A phenylalanine sits on a helix of the bacterial large ribosomal subunit protein uL29, flanked by arginines and a methionine. This mix of oily surface and positive charge is the target site for a 94-residue minibinder.

Target sequence: MKASEARNKTVDELREELLNLRREQFNLRMQQGTGQLAKPAQVKVARRAIARIKTVLNEMAKAGNKA

Starting binder: PSRREILVRRILRGLKRLQRYFHRVANGEHGEVEDDEDDEDDDAGAGEDEGLEDPNEIMDAMMRALDDFQRNLHRRPRLALRALKRLKRLVNKL

Predicted starting complex, target first:
């Protein structure tokens, strides 16, 4: 999910997407631990997507406090 | 192979079984992860996770348990086994 797409979503929608990405991240890390993960970069992609959503959620919280 | 290597192999098979189960649960399938080594002397950390109900908190605990598992798998396989059992309990709470 791109940051621009994340800004167009509600907090609840972002929380659901965050949960989905966390499940995917966990699955990829389990595959990595068992030696079944062919593309280690997928773990980094998932981690970065999670960080983008967390950043947007934090920005939304700050905007609410300062508005 | 050494006793340690045998234990590590068993633990890795357990992780593969958990990974397949977690994939099923994420797709909305039913079931529970069965513990094939439910011993009385391995109950550390069971009470710490009992109150977790928020999926995000459960996922956070799962990520930490997986970190402990990976850190300990080859050096301290008994600790890795405890982490795996904790992971199974957390996945069942989802």
């Amino acid at each position: 999910m791109k940051a621009s797409e994340a800004r167009n979503k509600t907090v609840d929608e972002l929380r659901e997407e965050l949960l989905n990405l966390r499940r995917e991240q966990f699955n990829l890390r389990m595959q990595q631990g068992t030696g079944q993960l062919a593309k280690p970069a997928q773990v980094k992609v998932a981690r970065r997507a999670i960080a983008r959503i967390k950043t947007v959620l934090n920005e939304m919280a700050k905007a609410g406090n300062k508005a | 192979p050494s006793r340690r290597e045998i234990l590590v192999r068993r633990i890795l098979r357990g992780l593969k079984r958990l990974q397949r189960y977690f994939h099923r649960v994420a797709n909305g399938e039913h079931g529970e992860v069965e513990d094939d080594e439910d011993d009385e002397d391995d109950d550390a950390g069971a009470g710490e996770d009992e109150g977790l109900e928020d999926p995000n908190e459960i996922m956070d605990a799962m990520m930490r348990a997986l970190d402990d598992f990976q850190r300990n798998l080859h050096r301290r396989p008994r600790l890795a086994l405890r982490a795996l059992k904790r992971l199974k309990r957390l996945v069942n709470k989802l």

All structures and binding effects here come from calculation, not experiment.

The phenylalanine is target F26, and all three binder helices touch it at the start. Each variant is compared with the reference, meaning the best design so far. Residues belong to the binder unless marked as the target's.

Can I order N56Q with L81R without worrying about losing binding?

Result: Yes, binding is predicted to improve. On helix 2, N56 only grazes target L19 and R22, while the longer Q56 hydrogen bonds to that arginine. Position 81, on helix 3, makes no lasting contact either way, so Q56 is the likelier contributor, though it is not tested alone. Both swaps are kept.

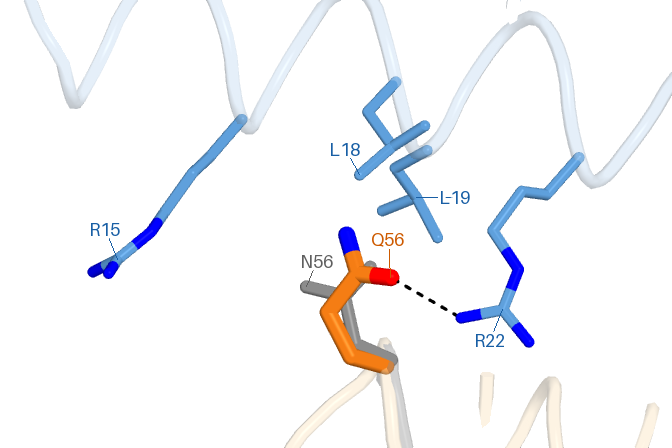
N56Q near target R15, L18, L19 and R22, with the old side chain gray, the new one orange and target residues blue. Only one of the repeated predictions is pictured each time, with dashes for its possible hydrogen bonds; the description keeps to bonds found in a majority of the models.

Can you tell me whether F22L with L66I damages the interface?

Result: Yes, predicted binding suffers. On helix 1, F22 lies against target R23, F26, N27 and M30, whereas leucine reaches only target F26 and M30. I66, on helix 2, keeps its predecessor's partners, but M59 loses target F26. The reference stays.

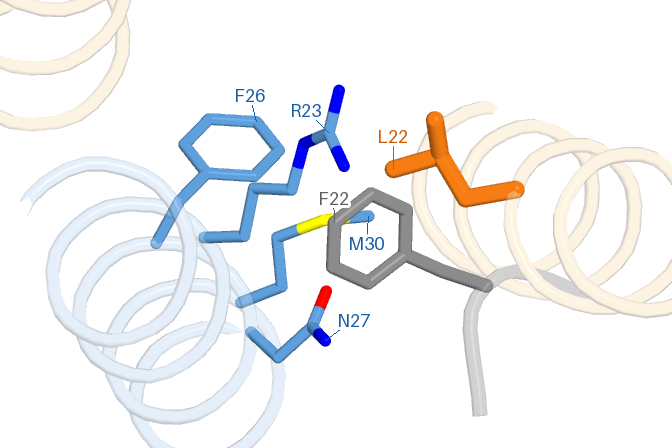
F22L beside target R23, F26, N27 and M30.

Would the binder bind better or worse after F22Q, D67E and L87W?

Result: Far worse, by prediction. In the reference, F22 and L87 touch target F26, and D67 forms a salt bridge with target R29. The variant cannot be placed reliably, so contacts cannot apportion the blame. It is dropped.

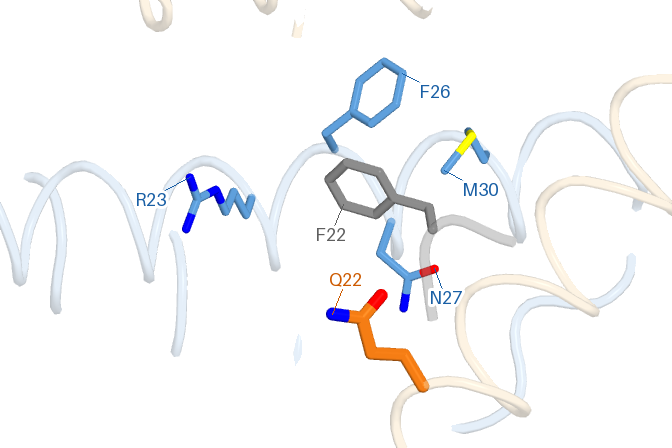
F22Q laid onto the earlier pose, with target R23, F26, N27 and M30.

If L18V and M62I were the only differences from the reference, would binding remain the same?

Result: No, it is expected to decrease. Position 18 still touches target M30, and position 62 target F26. However, L15 loses target T34, F22 loses target M30 and M59 loses target F26, while Q56 gains a hydrogen bond to the backbone of target R15. The beta-branched replacements may disturb nearby packing. Neither is kept.

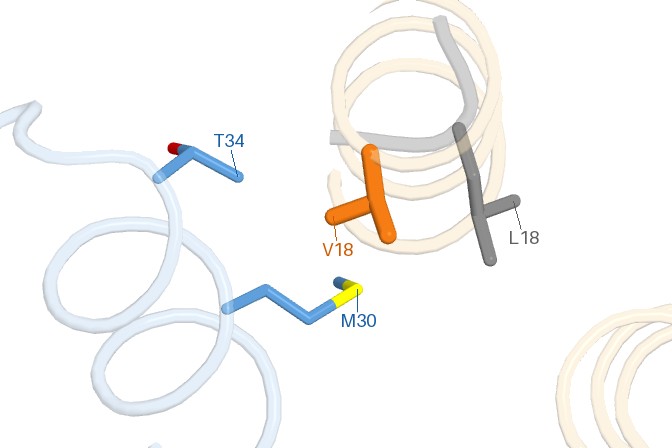
L18V near target M30 and T34, with the old binder laid onto the new pose.

Would M63E tighten or loosen the grip on the target?

Result: Tighten it, in the prediction. M63, on helix 2, rests against target Q25, F26 and R29. Glutamate trades that packing for a salt bridge with target R22, which suggests that negative charge suits this arginine-rich stretch. E63 joins the reference.

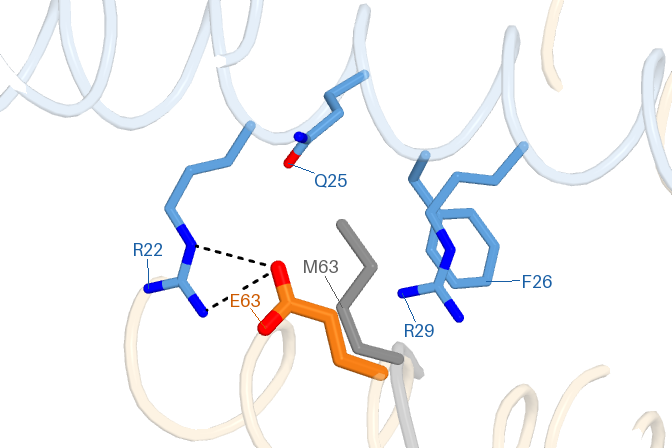
M63E among target R22, Q25, F26 and R29.

Can I order L15A with Q56N and not worry about losing binding?

Result: No, modelled binding drops. L15, on helix 1, covers target M30 and T34, which alanine scarcely reaches. Shortening Q56 gives up its hydrogen bonds to target R15 and R22 and its packing against target L18. Elsewhere, L66 gains target M30 as F22 loses it, and Q70 loses its bond to target R29. Either swap could be responsible, and both are discarded.

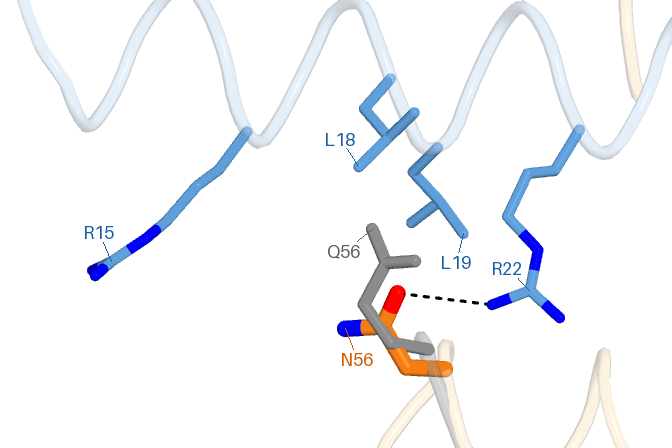
Q56N near target R15, L18, L19 and R22.

Do P55A, D60T and L87I together damage the interface?

Result: No, they are predicted to benefit binding. A55 still meets target L19, and I87 still meets target F26. T60 replaces a salt bridge to target R22 with a hydrogen bond, and Q56 gains contact with target L19. These modest changes do not clearly explain the gain. All three swaps carry forward.

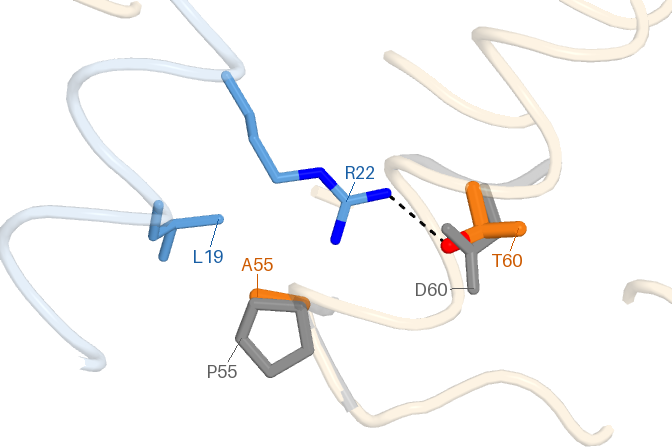
P55A and D60T beside target L19 and R22.

Would binding be better or worse after Q19R and F22Q?

Result: Worse, as computed. Q19 hydrogen bonds to target N27 and lies against target M30 and Q31, a helical turn from F22. Neither replacement holds a stable contact. The binder shifts, bringing R3 and R4 onto the target while L15 loses target T34 and K16 loses target Q36. The reference stands.

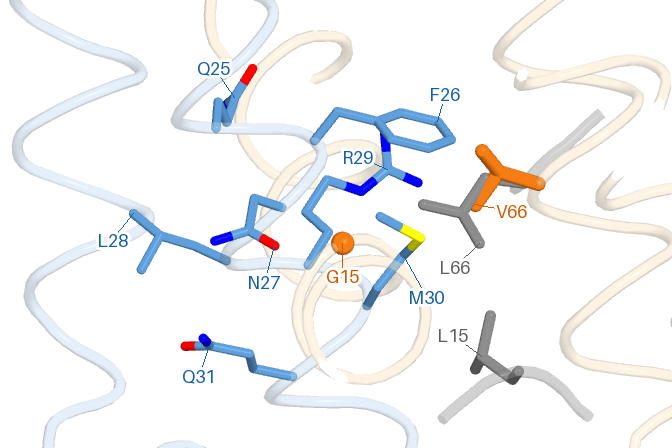
F22Q and Q19R, with the old binder laid onto the new pose and no target residue near enough to draw.

If L66R were the only difference from the reference, would binding remain the same?

Result: No, predicted binding falls sharply. L66 sits against target F26 and R29. Arginine still touches both and adds target M30, but puts a positive charge close to target R29, so repulsion is a plausible cause. Other contacts rearrange, with Q19 exchanging its hydrogen bond to target N27 for one to target Q36. Leucine stays.

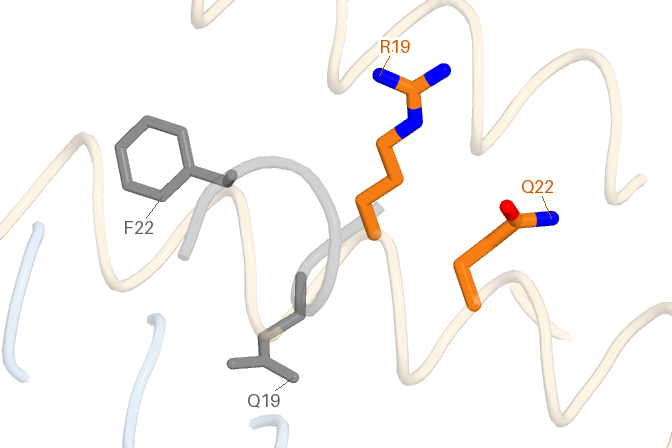
L66R near target F26, R29 and M30 is shown in the next image.



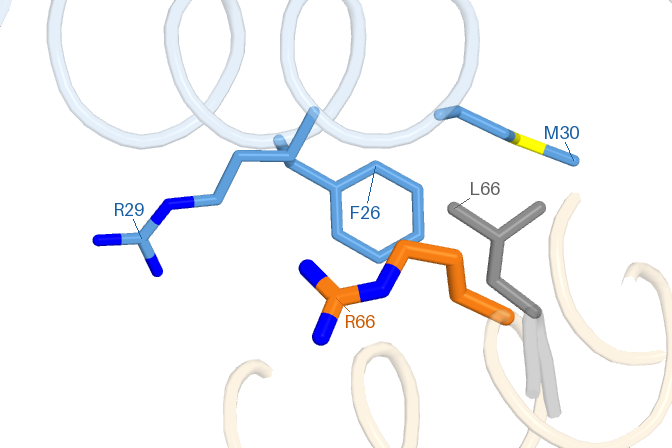
L66R near target F26, R29 and M30, with the old binder laid onto the new pose.

Would K16Q with M59F tighten or loosen the grip?

Result: Loosen it greatly, by prediction. Q16 lacks the contact K16 makes with target Q36. M59, on helix 2, spans target R22, R23 and F26, whereas phenylalanine trades target F26 for target L19. The binder shifts, and Q19 loses target N27 and M30. A rigid ring may fit less well than flexible methionine, but the swaps are not separated. Both are dropped.

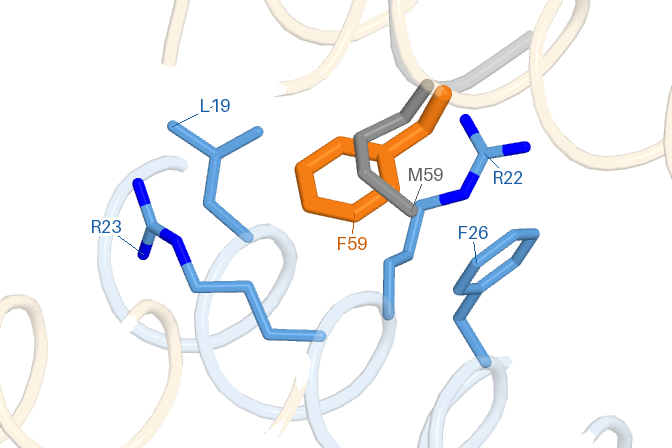
M59F beside target L19, R22, R23 and F26.

Can I order Q70Y with L94M without fear of losing binding?

Result: Yes, binding is expected to improve. Q70, on helix 2, hydrogen bonds to target R29. Tyrosine bonds to that residue's backbone and also lies against target G33, where the absent side chain plausibly leaves room for a ring. L66 gains target M30, while position 94, at the chain's end, only brushes target R23 before and after. Both swaps enter the reference.

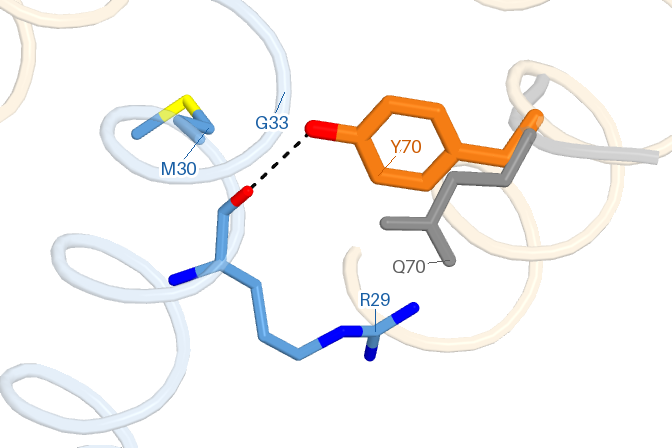
Q70Y near target R29, M30 and G33.

Can you tell me whether F22L with M59Q harms the interface?

Result: Yes, computed binding suffers badly. F22 and M59 both lie against target R23 and F26, and no trustworthy arrangement emerges once they are replaced. Shrinking one and making the other polar may undermine this shared patch. The variant is set aside.

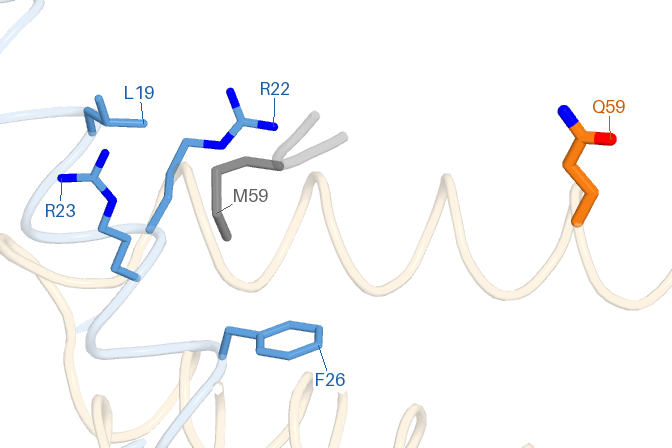
M59Q laid onto the earlier pose, with target L19, R22, R23 and F26.

Would the binder bind better or worse after F22L alone?

Result: Worse, as modelled. Leucine keeps target F26 and M30 but loses target R23 and N27, and a new contact between M94 and target R23 does not compensate. This isolated swap suggests that the breadth of the aromatic ring matters beyond its oiliness. F22 stays.

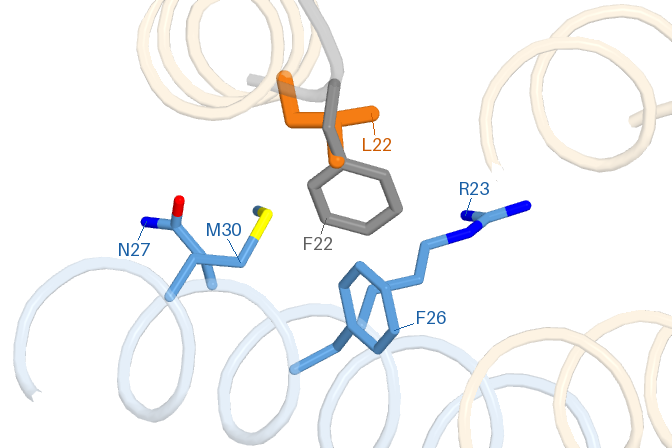
F22L among target R23, F26, N27 and M30.

If L15N, E63Q and Y70S were the only differences from the reference, would binding remain the same?

Result: No, a large decrease is predicted. The swaps remove the leucine over target M30 and T34, the charge paired with target R22 and the ring against target G33. With no dependable model of the complex, their shares are unknown. None is kept.

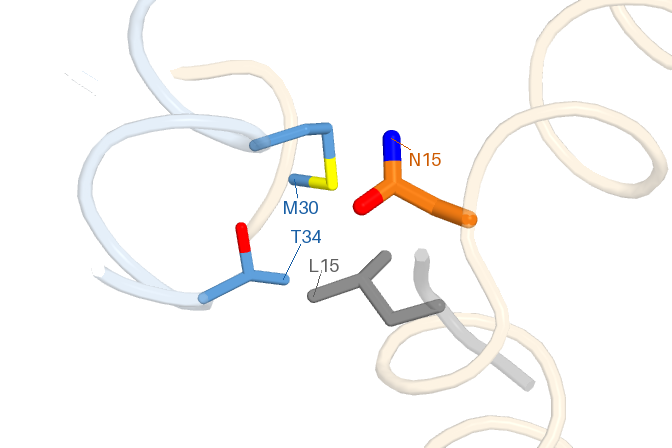
L15N near target M30 and T34.

Would M59L, T60D and Y70Q tighten or loosen the grip?

Result: Loosen it, in the prediction. L59 touches target L19 in place of target F26. D60 restores a salt bridge to target R22, and Q70 bonds to target R29 but leaves target G33. Q56 also loses target R15 and L19, and L66 loses target M30. The extra salt bridge apparently cannot offset these losses, so the reference holds.

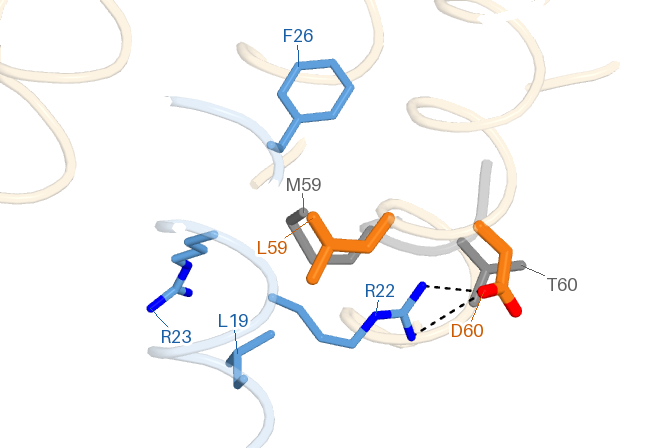
M59L and T60D beside target L19, R22, R23 and F26.

The best design carries N56Q, L81R, M63E, P55A, D60T, L87I, Q70Y and L94M. It is predicted to bind far better than the start, with a confidently modelled interface.

Final binder: PSRREILVRRILRGLKRLQRYFHRVANGEHGEVEDDEDDEDDDAGAGEDEGLEDAQEIMTAMERALDDFYRNLHRRPRLARRALKRIKRLVNKM

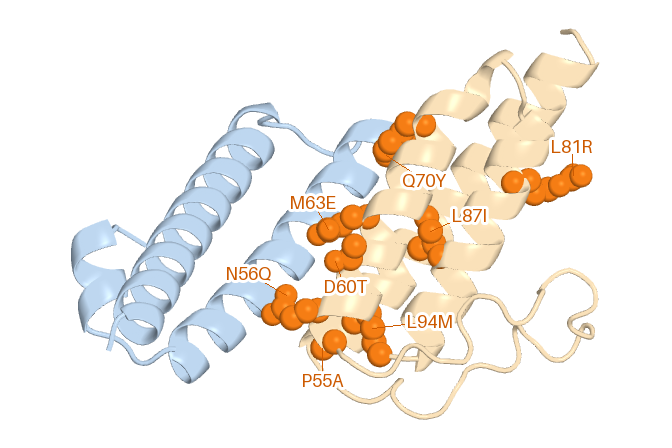
The final complex, with the target pale blue, the binder pale orange and side chains changed from the start as orange spheres.

The predictions favor a hydrophobic cover over target F26 and M30. Its best-supported features are phenylalanine over leucine at binder position 22 and leucine over arginine at 66. L15, L18, M59, M62 and I87 complete the cover, though each is tested only alongside other swaps.

Around that core, they favor polar partners for the arginines: Q56, T60 and E63 for target R22, and D67 and Y70 for target R29. Of these, only E63 has its benefit isolated. Q19 adds a hydrogen bond to target N27, and K16 rests against target Q36.

They disfavor positive charge beside target R29 and loss of the ring at 22. With less certainty, since the swaps come in groups, they also argue against small or polar residues at 15 and against replacing methionine at 59.